Mutating an antibody Fv against a cyclic nucleotide-binding domain-containing protein

The target is a cyclic nucleotide-binding domain-containing protein, or possibly one domain of it. Its site consists mainly of two strands and the short loop joining them, together with a neighbouring strand and loop.

Target sequence: MEPISLTTALASFSERWSPRIVTAVNDYDVRVAKVEGEHVWHVHDHTDEFFLVLSGELRIGLRGPSGERTVVLPRGSVFTVPRGTEHKPYAPVPTEILLFEPTGTLTVGDRHDPVPDHVDATTGHTLA

Starting Fv: VH: QVQLQQSGAELMNPGASVKISCKSTGYNFGLSVFEWVKQRPGHGLEWMGEILLNVGSVNHNEKFKGKAIFTADASSNTAYMELSSLTSEDSAVYYCARTDFDDDDLEQYWGQGTLVTVSA VL: DVLMTQTPLSLPVSLGDQASISCRSSQTFSYSDGNSYFEWYLQKPGQSPKLLIYKGSELYSGVPDRVSGSGSGTDFTLKISRVEAEDLGVYYCFQRADEKFTFGGGTKLEIK

Co-folded model of the target and the binder:
């Protein structure tokens, strides 16, 4: 197994909000994505979602019983959205992220708002 | 069980700065939000802003931007609010509250309030 | 800016009466989850505020069920079916919408 350069993997595609699976660890995927603008409000009922910001700035809207909050993730930050927490990732600038979540996890979760055209509702793509 | 303890009353001169602490017991492995509320004598409640403890993300009421700075020390479960350039308008009781923000459960705890008095 | 208007400013009652307090927001915010993030608080003299209702109508733990919240959009109501002495104090509505969290001006529930 050759090491996978995240720089090379990220350079290999241009689609936003369309994660690529770079490797697997047990029954989890390590995914990378290019993001800018808004994702969609969604929930993963049974899985936590891990974010690492490789470049740019990610913001994550969170909804709970006391309203909405925004978590700001600068480059090098990590954050785990707990299962059952409704959230919406947002990137005010071009941003590259790494995700770590169970294989087969849908990008828009188990429950979500209507998916806008710029958001790829996928369980992840292989690197070509 | 969870208790919030705020720092004691402060008597301040105009133009000075004061830093109020709000120490919480009890861990929450989800999100904890510390909110700050101002109440001038004889007046209603005014939401000032909040900080997410383990992340440090801040949301301000625009009215208090530049007046109040929110910080936190996750290792001690303590949130802080610093008020600068004090005037008589800043004389108030300041409350902190911790809201544990996860799934569908809501838990909210209030500090006892900190009286700040700015001399004339 | 969001304006929260509470009515009445003062509500004199007798113990056992029903009480009703209204709160109106100058703006609505659309949420895809269908929730209204309105809260109601009670503050007794010399005490910190205490949460009663969240999400417009959800009863906070430990609050007696004679207290209820209702409403949607811009108009919210708090009701107390049978006022007891422990219900006296100042009631505040609170909106949690779009980073502009705002308290209403308060309603004093007091004995006639």
């Amino acid at each position: 197994m050759e090491p996978i350069s995240l720089t090379t993997a990220l350079a290999s595609f241009s689609e936003r909000w369309s994660p690529r699976i770079v490797t697997a660890v047990n029954d989890y995927d390590v995914r990378v994505a290019k993001v800018e603008g808004e994702h969609v409000w969604h929930v993963h009922d049974h899985t936590d979602e891990f974010f690492l910001v490789l470049s740019g700035e990610l913001r994550i809207g969170l909804r709970g019983p006391s309203g909405e909050r925004t978590v700001v993730l600068p480059r090098g930050s990590v954050f785990t959205v707990p299962r059952g927490t409704e959230h919406k990732p947002y990137a005010p600038v071009p941003t590259e992220i790494l995700l770590f979540e169970p294989t087969g996890t849908l990008t828009v979760g188990d429950r979500h708002d209507p998916v806008p055209d710029h958001v790829d509702a996928t369980t992840g793509h292989t690197l070509a | 069980q969870v208790q919030l303890q705020q720092s004691g009353a402060e008597l301040m001169n105009p133009g000075a700065s004061v830093k109020i602490s709000c120490k919480s017991t009890g861990y929450n492995f989800g999100l904890s939000v510390f909110e700050w509320v101002k109440q001038r004598p004889g007046h209603g409640l005014e939401w000032m802003g909040e900080i997410l403890l383990n992340v440090g993300s801040v949301n301000h009421n625009e009215k208090f931007k530049g007046k109040a700075i929110f910080t936190a020390d996750a290792s001690s479960n303590t949130a802080y609010m610093e008020l600068s350039s004090l005037t008589s308008e800043d004389s108030a009781v300041y409350y902190c509250a911790r809201t544990d923000f996860d799934d569908d459960d809501l838990e909210q705890y209030w500090g006892q309030g900190t009286l700040v008095t700015v001399s004339a | 800016d969001v304006l929260m208007t509470q009515t009445p400013l003062s509500l004199p009652v007798s113990l056992g009466d029903q009480a009703s307090i209204s709160c109106r927001s100058s703006q609505t915010f659309s949420y895809s989850d269908g929730n209204s993030y309105f809260e109601w608080y009670l503050q007794k003299p010399g005490q910190s505020p205490k949460l009663l209702i969240y999400k417009g109508s959800e009863l906070y733990s430990g609050v007696p069920d004679r207290v209820s919240g209702s409403g949607s959009g811009t108009d919210f109501t708090l009701k107390i079916s049978r006022v007891e002495a422990e219900d006296l104090g100042v009631y505040y509505c609170f909106q949690r919408a779009d980073e502009k969290f705002t308290f209403g001006g308060g309603t004093k529930l007091e004995i006639k």

All structures and binding effects here are computed predictions, and none has been measured. Antibody residues are marked HC (heavy chain) or LC (light chain) and numbered sequentially along each chain, while unmarked residues belong to the target.

At the start, R69 forms salt bridges with HC E35 and HC E50 amid hydrophobic side chains from both chains. HC L31 covers L62 and F79, and CDR-H3 and the light chain surround the loop at P65. Each variant is built on and compared with the incumbent, the best design so far.

LC E99Y leaves predicted affinity about the same. The CDR-L3 glutamate only grazes T70, whereas the tyrosine lies against R69 and hydrogen-bonds to the T70 backbone. These added contacts bring no clear benefit, and the mutation is not kept.

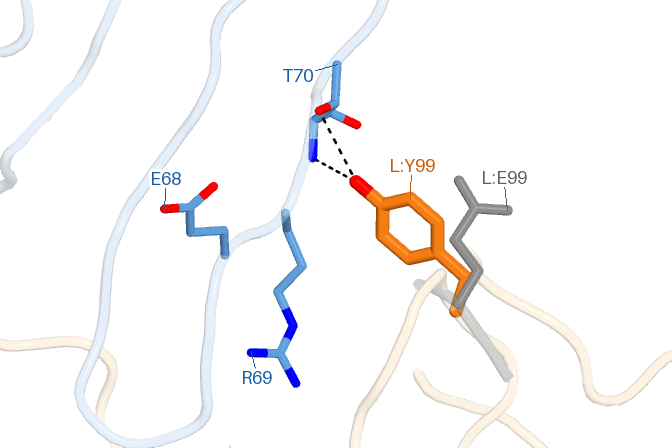
LC E99Y near E68, R69 and T70, with the old binder laid onto the new pose, the old side chain gray, the new one orange and target residues blue. In every panel, a dashed line is a polar contact in that particular model; some don't hold up in repeat predictions, and the text doesn't count them.

HC E35L + HC S57G + LC S32L is expected to be a far weaker binder and is dropped. The original side chains supply a salt bridge to R69, a hydrogen bond to the V72 backbone and another to R63, respectively. Leucine and glycine cannot replace that chemistry, which is a plausible cause, but the variant cannot be placed reliably on the target.

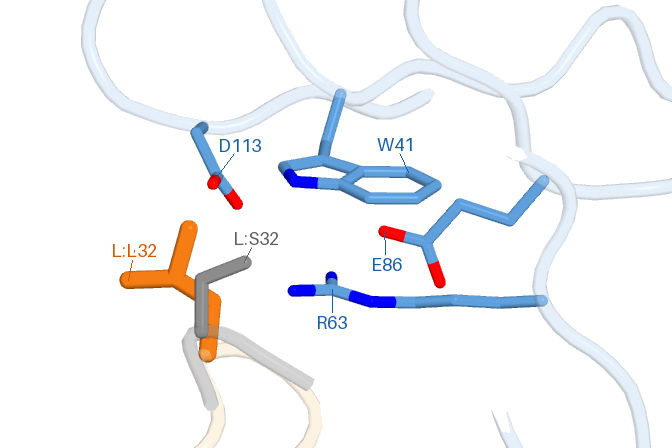
LC S32L laid onto the earlier pose, near W41, R63 and E86.

LC S32H is predicted to be harmless but no improvement, so the incumbent stays. The CDR-L1 serine's hydrogen bond to R63 gives way to a glancing histidine contact, suggesting that this bond alone is dispensable.

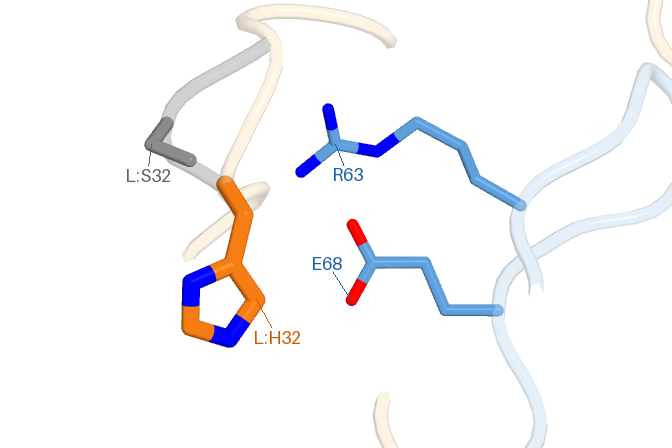
LC S32H near R63 and E68, with the old binder laid onto the new pose.

Predicted binding is much weaker for HC S57L + LC S32Y + LC R96D, which is also dropped. Bulky residues replace the serines that bond to V72 and R63, and aspartate replaces the arginine that holds the S66 backbone. Reversing a positive charge near R69 looks attractive, but any gain seems outweighed. With no trustworthy pose, the new contacts are unknown.

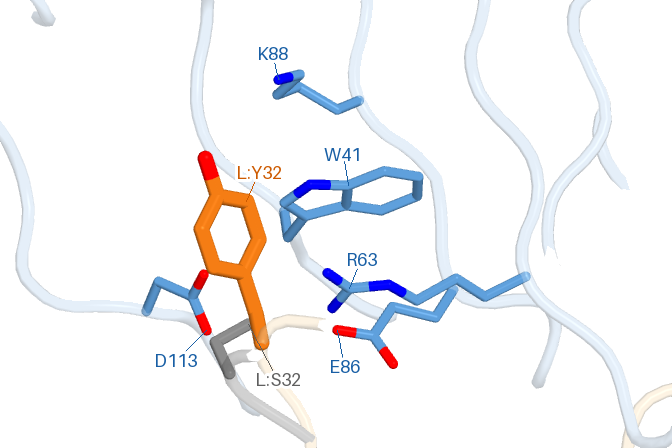
LC S32Y laid onto the earlier pose, near W41, R63, E86 and K88.

With HC D105P, predicted affinity is far higher, and this becomes the incumbent. The contacts do not explain it: the aspartate only brushes P65, the proline makes no lasting contact, and HC F101 loses its contact with G64. Proline may stiffen CDR-H3 in a useful shape, or removing a charge from a run of aspartates may ease repulsion within the loop.

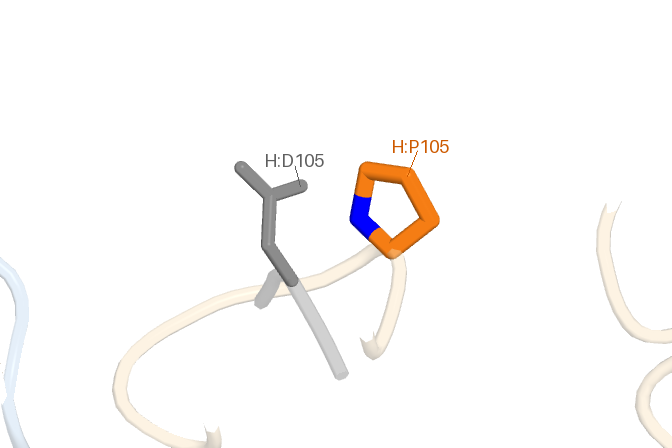
HC D105P, with no target residue close enough to be drawn.

HC V55K + LC Y37D + LC Y54F is much less likely to bind, by the model, and is discarded. In the incumbent, HC V55 rests on F79, LC Y37 on P65 and G67, and LC Y54 on P65. Putting charges against these largely nonpolar surfaces is probably costly, although the modelled complex is too uncertain to show it.

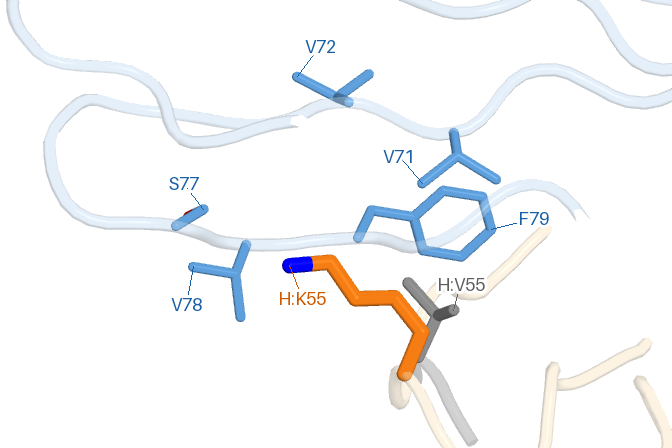
HC V55K near V71, V72 and F79.

Predicted affinity is lower for HC L31Y + HC F101L + HC D103K, so the incumbent holds. At HC 31, tyrosine keeps P82 and gains a hydrogen bond to the T80 backbone, but gives up the leucine's packing with L62 and F79. HC 101 keeps R69 and also loses L62, while HC 103 remains at the fringe of P65. Uncovering the hydrophobic patch may cost more than the new bond returns.

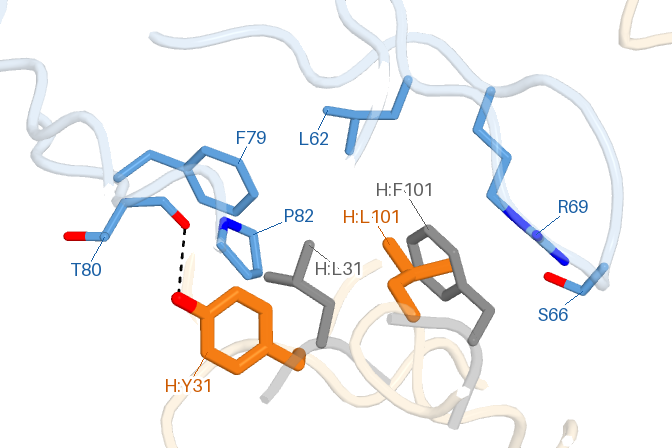
HC L31Y + HC F101L near L62, R69, F79 and T80, with the old binder laid onto the new pose.

HC S57G + LC R96K + LC F101Y is predicted to be very harmful and is not kept. Glycine removes what is by now only light contact with T70 through V72, and lysine keeps the arginine's place at S66, adding a backbone hydrogen bond. The tyrosine merely skims E68 and R69, where phenylalanine sat against R69. That lost packing is a possible cause, and a regained HC E35 salt bridge to R69 does not rescue the variant.

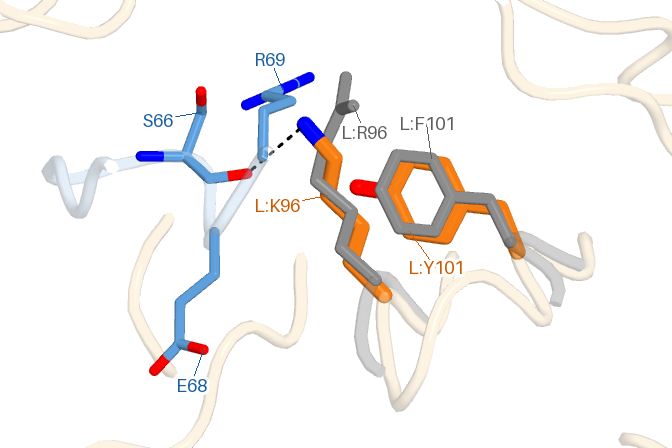
LC R96K + LC F101Y near S66, E68 and R69.

For HC E35T + HC D104S + LC F101H, predicted binding is far weaker, and the incumbent stands. The mutations remove an acid near R69, an aspartate against P65 and a phenyl ring against R69. No dependable pose emerges, so disruption around the arginine is only an inference.

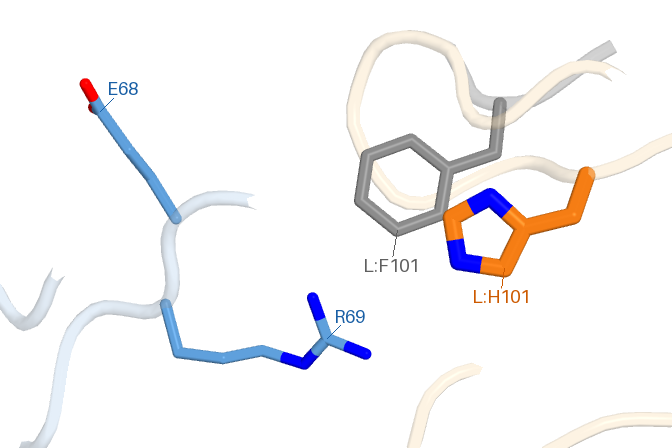
LC F101H near E68 and R69.

HC E50D + HC D104P + LC Y31L is expected to be a weaker binder and is set aside. The shorter acid still pairs with R69, and leucine meets E68 as the tyrosine did, but proline loosens the contact with P65. R69 even gains packing from HC L52 and hydrogen bonds from HC S57, and no longer sits close to the like charge of LC R96. The contacts offer little explanation for the decline.

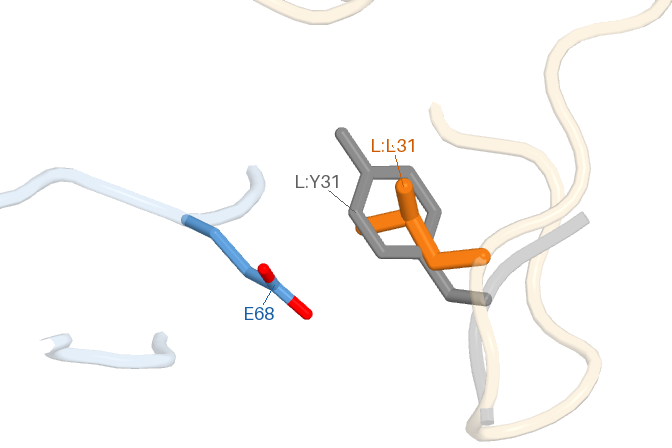
LC Y31L beside E68.

HC D104S alone leaves predicted binding essentially unchanged and is not adopted. Serine gives up the aspartate's contact with P65, which thus appears expendable. Suspicion for the earlier loss shifts toward its companions, HC E35T and LC F101H.

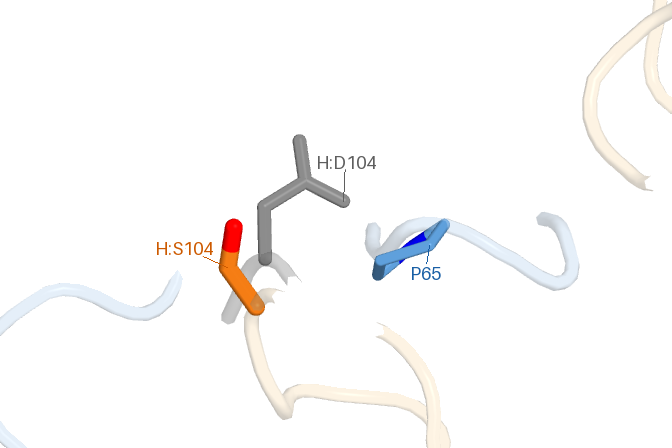
HC D104S near P65.

Predicted affinity is much lower with HC L31Y + HC F101Y + HC D104W, which is discarded. Tyrosine at HC 31 again keeps P82 while losing L62 and F79. HC 101 keeps L62 but loses R69, the tryptophan fails to hold P65, and HC L106 slips off S66. Polar bonds gained elsewhere, to R69, V72 and S66, apparently cannot make up for so much lost packing.

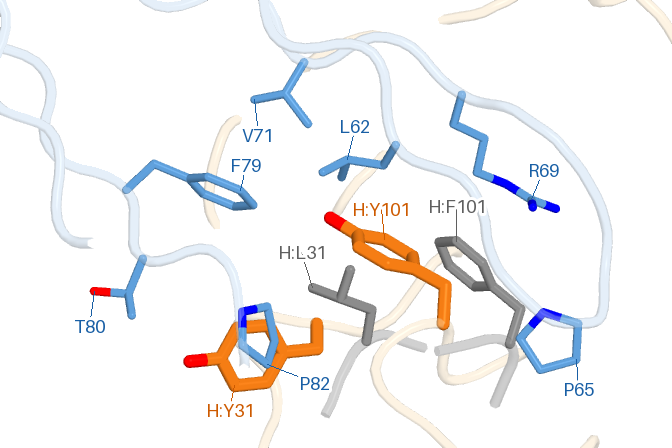
HC F101Y + HC L31Y near L62, R69, F79 and P82.

LC Y54V is predicted to be very harmful, so the tyrosine stays. This framework residue lays its ring against P65, which valine does not reach. HC L106 also loses S66, although other residues gain contacts with R63, G64 and G67. Aromatic rings stack well on proline, and this single mutation suggests that the pairing matters here.

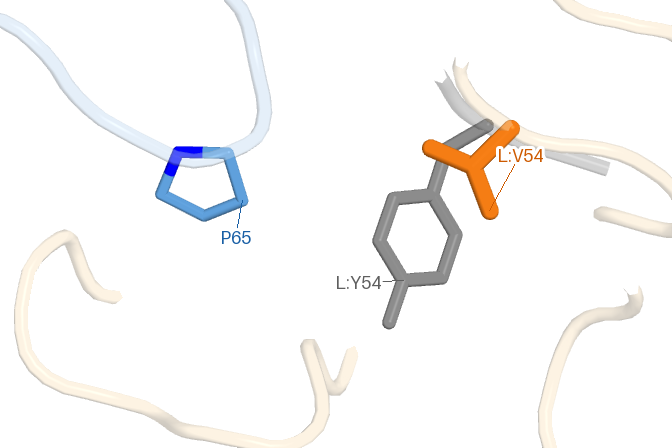
LC Y54V near P65.

HC L106V is less likely to bind, by the model, and is dropped. The CDR-H3 leucine spans P65 and S66, while the shorter valine reaches only P65. Coverage of the target's loop seems to depend on that extra length.

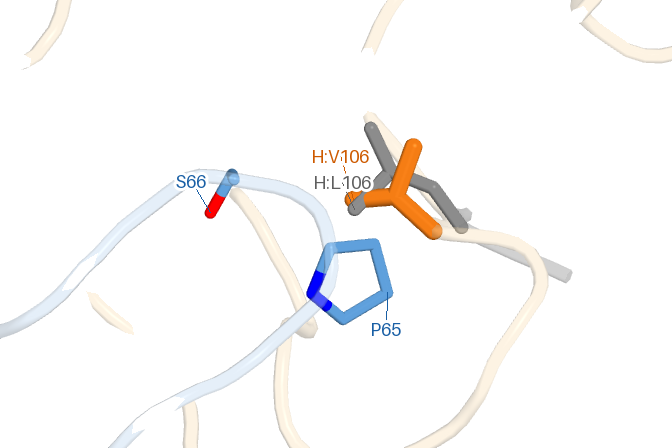
HC L106V near P65 and S66.

HC F101I + HC D103K + LC Y31A is expected to be a stronger binder and becomes the incumbent. Isoleucine keeps R69 while losing L62, and lysine, like the aspartate, hardly meets P65. Alanine gives up most of the tyrosine's contact with E68, and the neighbouring LC S32 gains a hydrogen bond to that glutamate, perhaps because it now has room. No single mutation can be credited. Still, the earlier variant with HC F101L shared both HC D103K and the loss of L62 at HC 101, which makes HC L31Y a likelier culprit there.

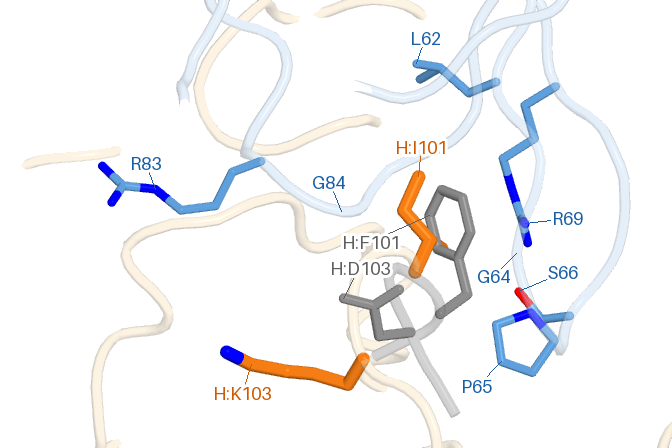
HC F101I + HC D103K near L62, P65 and R69.

Predicted binding is stronger for HC L52F + LC F38L + LC E99Y, and all three are carried forward. In CDR-H2, phenylalanine trades the leucine's contact with F79 for a broad footprint over L62, R69, T70 and V71. LC 38 has no lasting target contact before or after, and LC Y99 again reaches R69 and the T70 backbone. Elsewhere HC E35 pairs with R69, HC V55 meets L73 and HC S57 bonds to the V72 backbone, while LC D33 loses a salt bridge to R63 and LC F101 leaves R69. Since LC E99Y alone was neutral in the starting design, HC L52F is a plausible driver, though no variant isolates it.

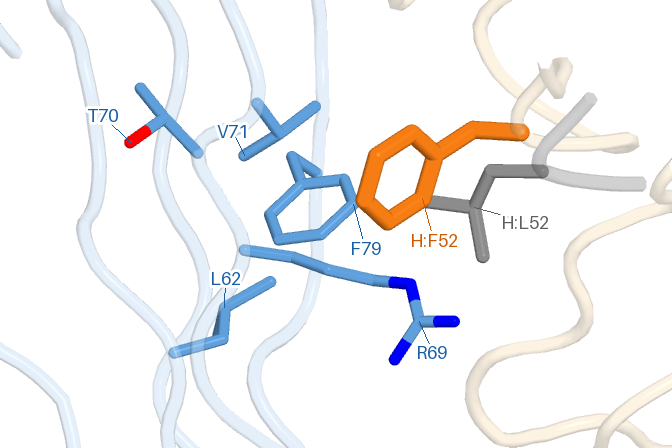
HC L52F near L62, R69, T70, V71 and F79.

This last variant is the best overall, with predicted affinity far higher than at the start and a confidently modelled interface. It carries HC L52F + HC F101I + HC D103K + HC D105P + LC Y31A + LC F38L + LC E99Y.

Final Fv: VH: QVQLQQSGAELMNPGASVKISCKSTGYNFGLSVFEWVKQRPGHGLEWMGEIFLNVGSVNHNEKFKGKAIFTADASSNTAYMELSSLTSEDSAVYYCARTDIDKDPLEQYWGQGTLVTVSA VL: DVLMTQTPLSLPVSLGDQASISCRSSQTFSASDGNSYLEWYLQKPGQSPKLLIYKGSELYSGVPDRVSGSGSGTDFTLKISRVEAEDLGVYYCFQRADYKFTFGGGTKLEIK

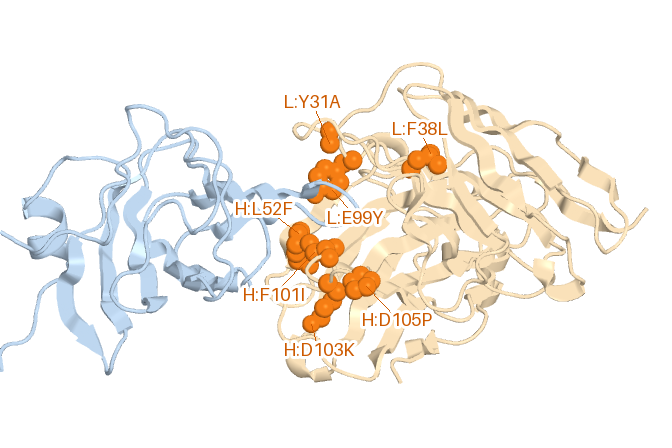
The whole final complex, with the target pale blue, the binder pale orange and side chains that differ from the start as orange spheres.

The predictions favor a binder that surrounds R69, with acids at HC 35 and HC 50 for its charge and hydrophobic or aromatic side chains at HC 33, HC 52, HC 101 and LC 99 along its length. They favor covering the P65 loop with tyrosines at LC 54 and LC 37 and leucine at HC 106, and meeting the patch of L62, L73 and F79 with aliphatic residues at HC 31 and HC 55. Small polar residues at HC 57, HC 59 and LC 32 supply hydrogen bonds to the strand backbone and to R63 and E68. Proline at HC 105 gives the clearest single predicted gain despite making no lasting contact.

The predictions argue most directly against shortening LC Y54 or HC L106. Less certainly, because these mutations came in groups, they disfavor tyrosine at HC 31, charges at HC 55 or LC 37, more polar rings at LC 101, and replacing HC E35 or HC S57. Extra hydrogen bonds do not reliably raise predicted affinity at this site, especially when nonpolar packing is lost along the way.